# Mutating a minibinder against a UPF0175 family protein

The target was a UPF0175 family protein from Chloroflexota, or possibly one domain of it.

Target sequence: MSQIPVLLEEDVTALLGDSPEQIERSALEMIVLELYRRHAISGGRAAELLDLDLLTLIRWSGSLGIPYFDMTPEQWEQELRTIEKL

Starting binder: SEEKIAAETLADMIDALEKFEKFVEELQEQGYDTDPDKIAKYAEITFSPFIDYFKKNPDDAPPAIEEVRKRAEKYKGKNKVVAKALEKVLELLQ

Co-folded model of the target and the binder:
């Protein structure tokens, strides 16, 4: 599976954590949660990427102000294509 | 504790139900496609983590079943699309 490295300046990474492991986890959390907020990935996929069970993701993201159900009418038309494939 | 987890899961489900109901009404008001079968399928997908929880924890299920049943009945004479979707969720909870 191919991976693409992302290079960040030290002044940015200093804001993410105190160790390489903390920086990586913080960056992953920020990216995955924002993709989830935008409906670019499902809650199930977000949970998988973060190594969390889905209900834990729902509770945690809810505490951060990310509602589990947050869709606009415009986004509904895109979702219909996904539903038709099921 | 298990009691706290069950209460939080029910609360999250109720919040999602309220948002779902308002969302369907908004779609209808704006003239978007609200085919009842598609909306019901979306409800099945949306509520599956709650349904899975209560099927794995059946002693906690009765309040969730009753809440969904009450809401389905409320909408039966008011919004057939919402009612059909909630009936699907109720079917899957049982």

All structures and binding effects described here were computed, not measured.

## L27R and K41P

Checked in silico, L27R with K41P looked like a downgrade. In the binder, Leu27 on helix 1 had rested against target Pro73 and Trp76, and Lys41 on helix 2 against target Ile83 and Leu86. The mutant could not be placed reliably. A charge in a hydrophobic contact and a proline in a helix were both plausible culprits, but they were not separated.

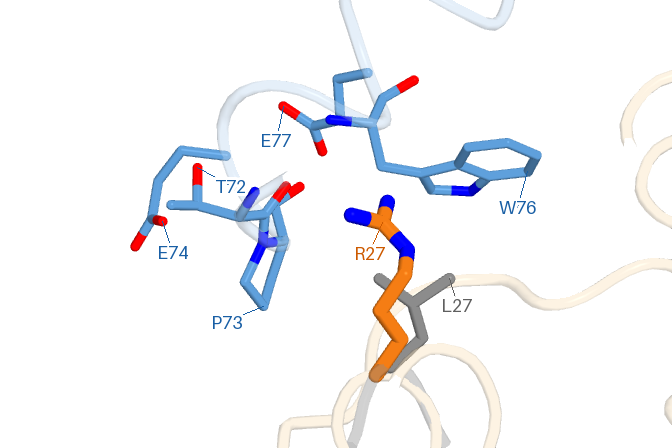
L27R overlaid on the parent's pose near target Pro73 and Trp76, with the old side chain gray, the new one orange and target residues blue. Throughout, dashed lines are the polar contacts of just the one model drawn; a bond that most other predictions lack is treated as absent in the text.

## D33L

The D33L mutation seemed to hurt predicted binding. Asp33, in the binder's loop, had made a backbone hydrogen bond to target Trp76 and touched Leu80. Leucine left the binding mode uncertain, perhaps because the loop needed a polar side chain to hold its shape.

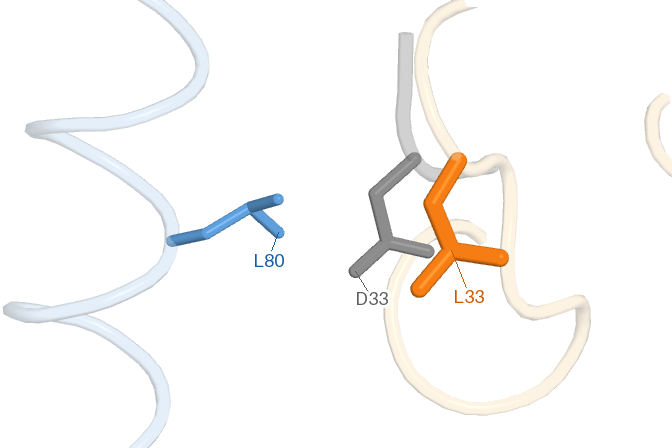
D33L beside target Leu80.

## E26F

For this binder, E26F was predicted to hinder binding. Glu26 on helix 1 had leaned against target Pro73. Aromatic rings often stack well on proline, yet no convincing complex emerged, and that small original contact did not explain why.

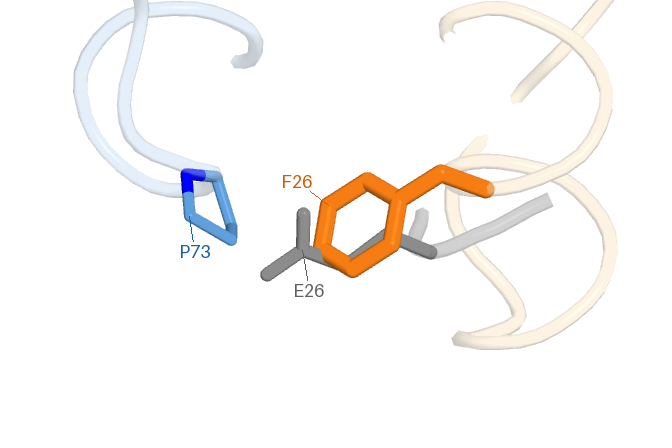
E26F beside target Pro73.

## K38Y

As for K38Y, the binder ended up with worse computed binding. Lys38 on helix 2 had lain against target Leu80 while forming a salt bridge with Glu84. Tyrosine could offer hydrophobic surface but no positive charge, which may be why the mutant found no dependable position on the target.

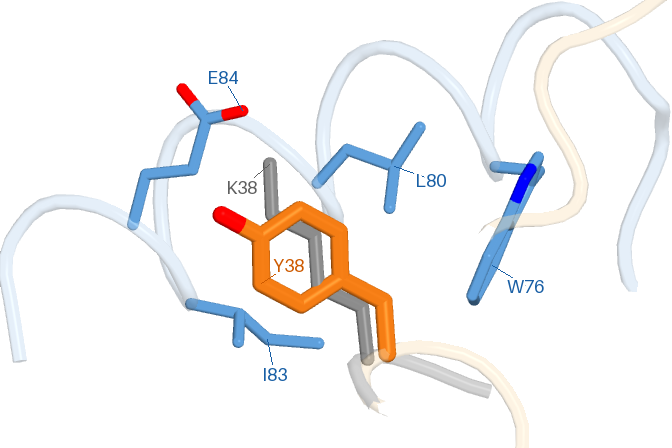
K38Y with target Trp76, Leu80, Ile83 and Glu84.

## F23W

With F23W, predicted binding came out weaker than for the parent sequence. Binder Phe23 on helix 1 had nestled among target Phe69, Met71, Thr72 and Trp76. The mutant's placement was unresolved, and I suspect the larger indole did not fit a site that phenylalanine already filled.

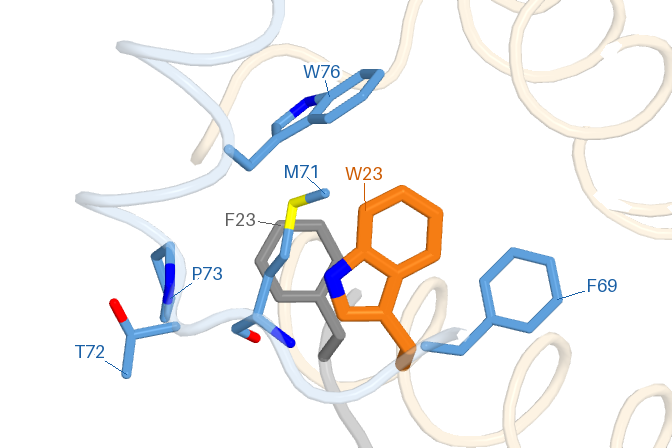
F23W among target Phe69, Met71, Thr72, Pro73 and Trp76.

## I45T and P49Y

Given I45T and P49Y, the binder was expected to bind worse. On its helix 2, Ile45 had touched target Leu86, and Pro49 had fitted against Leu54, Ile58 and Tyr68. No trustworthy arrangement was found for the mutant. Tyrosine may have crowded the proline's site, although threonine's share of the loss was unknown.

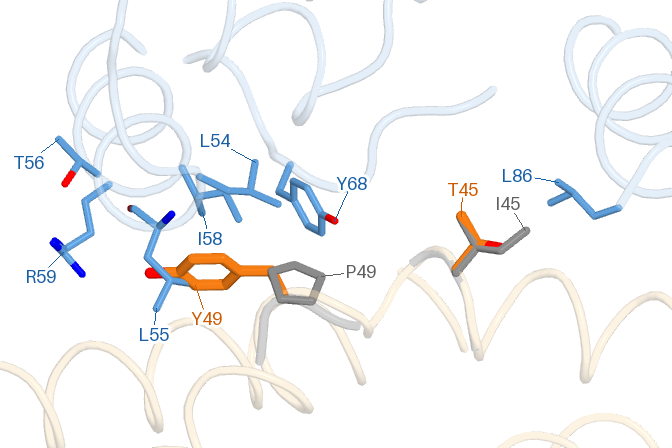
P49Y and I45T overlaid on the parent's pose near target Leu54, Ile58, Tyr68 and Leu86.

## I5V and D33H

In silico, I5V with D33H looked like a wash, and neither was kept. On binder helix 1, Val5 only grazed target Arg59, as isoleucine had. His33 made no persistent contact, giving up the hydrogen bond to target Trp76 and the contact with Leu80. Elsewhere, binder Pro49 reached target Leu55, while binder Phe23 lost Thr72.

Unless these shifts or Val5 compensated, Asp33's contacts were dispensable. That would fit the idea that leucine had upset the loop itself, where polar histidine was tolerated.

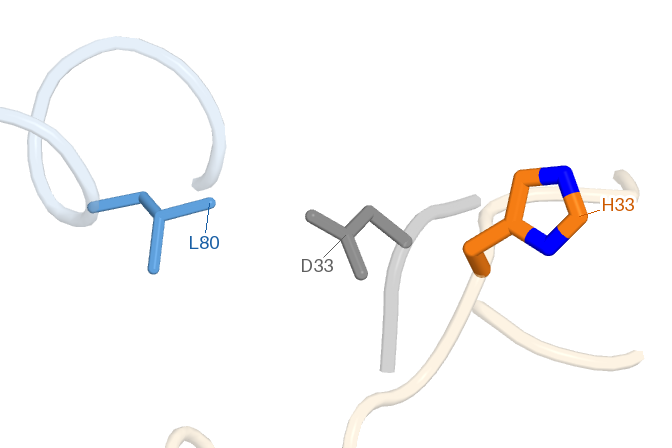
D33H beside target Leu80.

## T46I

The T46I mutation seemed to do nothing for predicted binding, so threonine stayed. Both residues, on binder helix 2, made a backbone hydrogen bond to target Tyr68 and sat against Phe69. Both are beta-branched, and the bond evidently did not need threonine's hydroxyl.

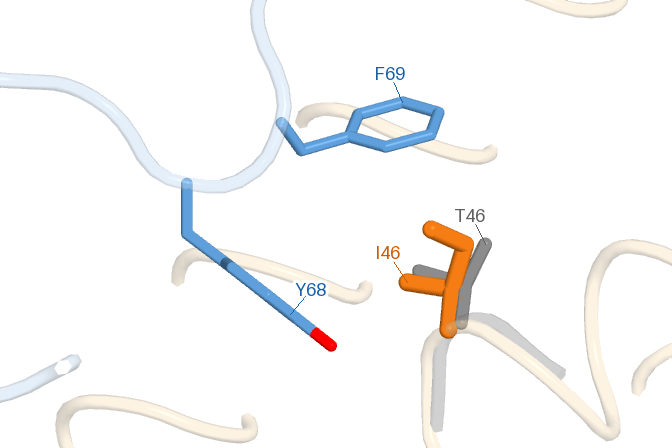
T46I with target Tyr68 and Phe69.

## P49A

On its own, P49A hindered modelled binding, leaving no well-defined complex. Alanine should not have crowded target Leu54, Ile58 or Tyr68, so excess bulk could not be the whole story at this position. The binder's proline probably supplied a close-fitting ring, a particular local backbone shape, or both.

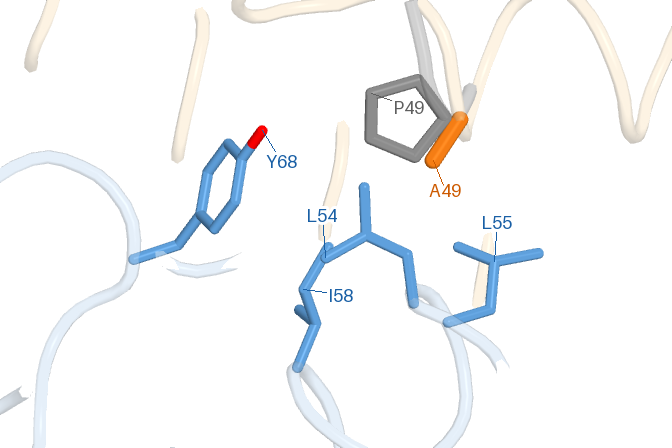
P49A facing target Leu54, Leu55, Ile58 and Tyr68.

## P49R

As for P49R, predicted binding was worse, again without a credible placement. Arginine brought a long, charged side chain to the hydrophobic patch around target Ile58. Taken with alanine and, less cleanly, tyrosine, this suggested a need for proline itself.

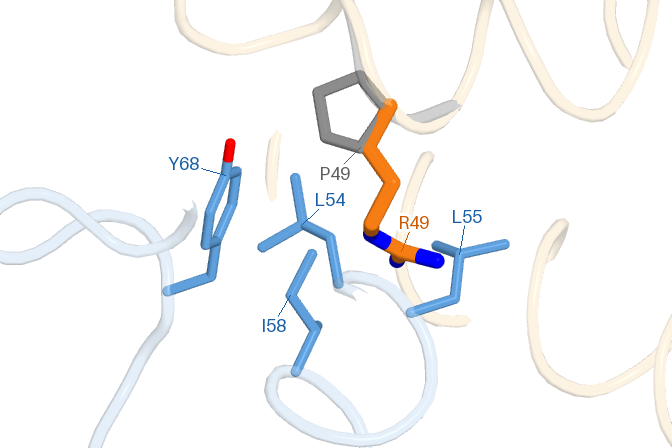
P49R overlaid on the parent's pose near target Leu54, Leu55, Ile58 and Tyr68.

## I45K

With I45K, computed binding came out stronger, and this mutant became the parent sequence. Binder residue 45 traded its hydrophobic contact with target Leu86 for a salt bridge with Glu79. Binder Phe50 also reached target Ile58, while binder Glu26 let go of Pro73. Pairing with an acidic neighbour was apparently worth more than touching the target's last residue, which may be mobile.

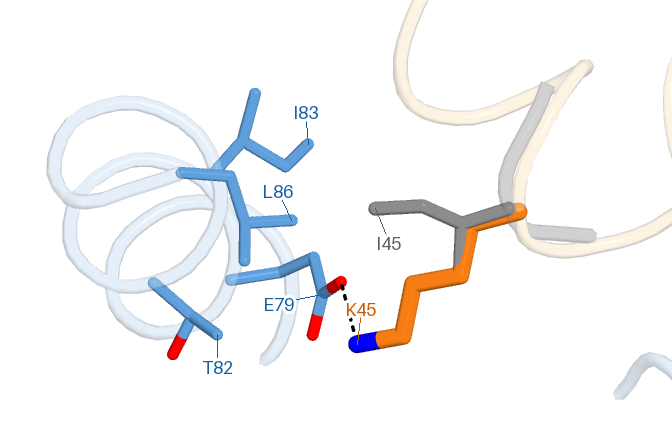
I45K with target Glu79, Thr82, Ile83 and Leu86.

## D12V

Given D12V, the binder was expected to bind far better, and the mutation was carried forward. Asp12 on helix 1 had lain against target Ile58, and valine kept that partner, while binder Ile5 settled against target Arg59. The gain probably came from chemical matching: a carboxylate pressed against a hydrocarbon gives up water for little return, whereas valine benefits from burial.

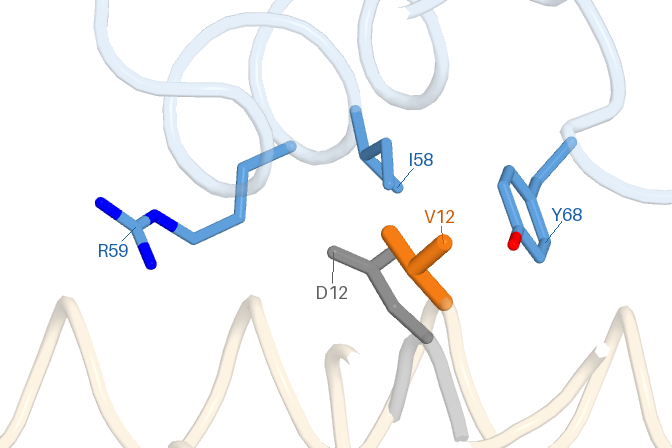
D12V with target Ile58, Arg59 and Tyr68.

## Y32L

Checked computationally, Y32L looked about even with the parent sequence and was not retained. Tyr32 in the binder's loop had touched target Pro73 and Glu77. Leucine held only Pro73, which binder Gln30 now contacted too. Covering that proline seemed not to require an aromatic ring.

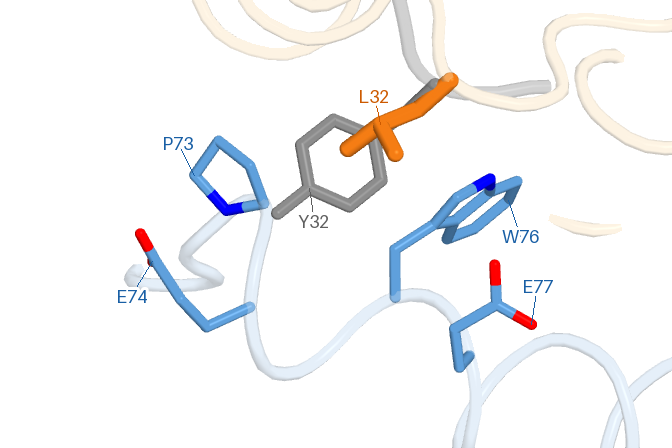
Y32L with target Pro73, Glu74, Trp76 and Glu77.

## I39V and Y42M

Together, I39V and Y42M seemed to help predicted binding, and both entered the parent sequence. On binder helix 2, Val39 kept isoleucine's contact with target Trp76. Met42 retained tyrosine's contacts with target Trp76, Glu79 and Ile83 but lost Phe69 and Met71, and binder Phe23 gained target Pro73. Smaller side chains may have let the binder settle more comfortably around Trp76, though neither mutation could be credited alone.

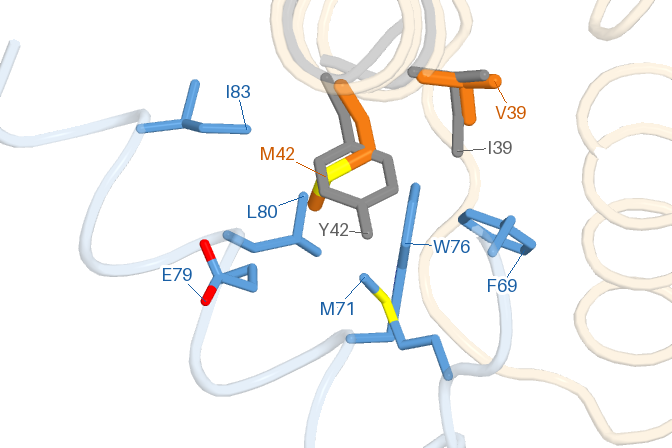
Y42M and I39V with target Phe69, Met71, Trp76, Glu79 and Ile83.

## K41V

For this binder, K41V was neutral in the predictions, so lysine remained. By then Lys41 on helix 2 touched only target Ile83, and valine did the same. The contact seemed to need just some aliphatic surface, with the charge contributing little.

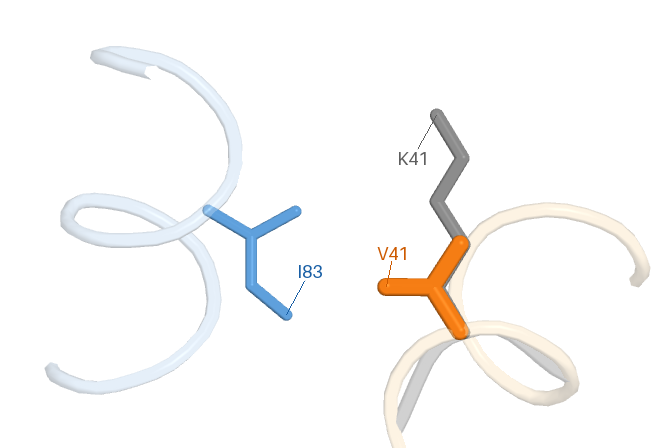
K41V beside target Ile83.

## F50Y

As for F50Y, the binder ended up with far worse predicted binding, and the mutation was dropped. Tyr50 on helix 2 still met target Leu55, Ile58 and Tyr68, as phenylalanine had. However, binder Thr46 lost its backbone hydrogen bond to target Tyr68, and binder Lys19 lost Phe69. New contacts from binder Val12 to target Arg59 and binder Pro49 to target Tyr68 did not make up for this. The added hydroxyl was probably costly to bury and may have nudged the neighbouring interface out of register.

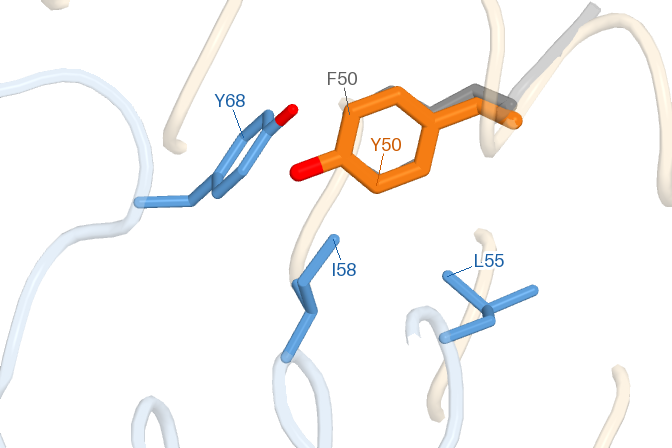
F50Y against target Leu55, Ile58 and Tyr68.

## The final design

The best design carried D12V, I39V, Y42M and I45K. It was predicted to bind far better than the starting binder, with a confidently modelled interface.

Final sequence: SEEKIAAETLAVMIDALEKFEKFVEELQEQGYDTDPDKVAKMAEKTFSPFIDYFKKNPDDAPPAIEEVRKRAEKYKGKNKVVAKALEKVLELLQ

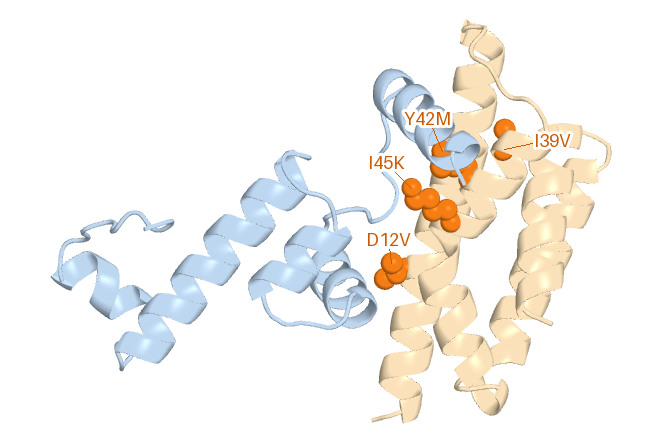
The final complex, with the target pale blue, the binder pale orange and side chains that differ from the start as orange spheres.

## What the predictions favored for this target

At the patch formed by target Leu54, Leu55, Ile58 and Tyr68, the predictions favored closely fitting nonpolar binder residues: valine at 12, proline at 49 and phenylalanine at 50. Beside it, either threonine or isoleucine at binder position 46 preserved the backbone hydrogen bond to target Tyr68.

Around target Phe69, Pro73 and Trp76, they favored moderately sized hydrophobic side chains, with binder Phe23 at the centre. Leu27, Val39 and Met42 completed that surface, although they were only tested in paired mutations. Along the target's last helix, binder Lys38 and Lys45 supplied favored positive charges opposite Glu84 and Glu79. Binder positions 32 and 41 were more forgiving.

The predictions argued against putting a charge or hydroxyl into the Ile58 patch, replacing binder Pro49, adding bulky rings at binder positions 23, 26 or 38, and placing leucine at loop position 33. Matching each side chain's polarity and size to its site appeared to matter more than adding contacts.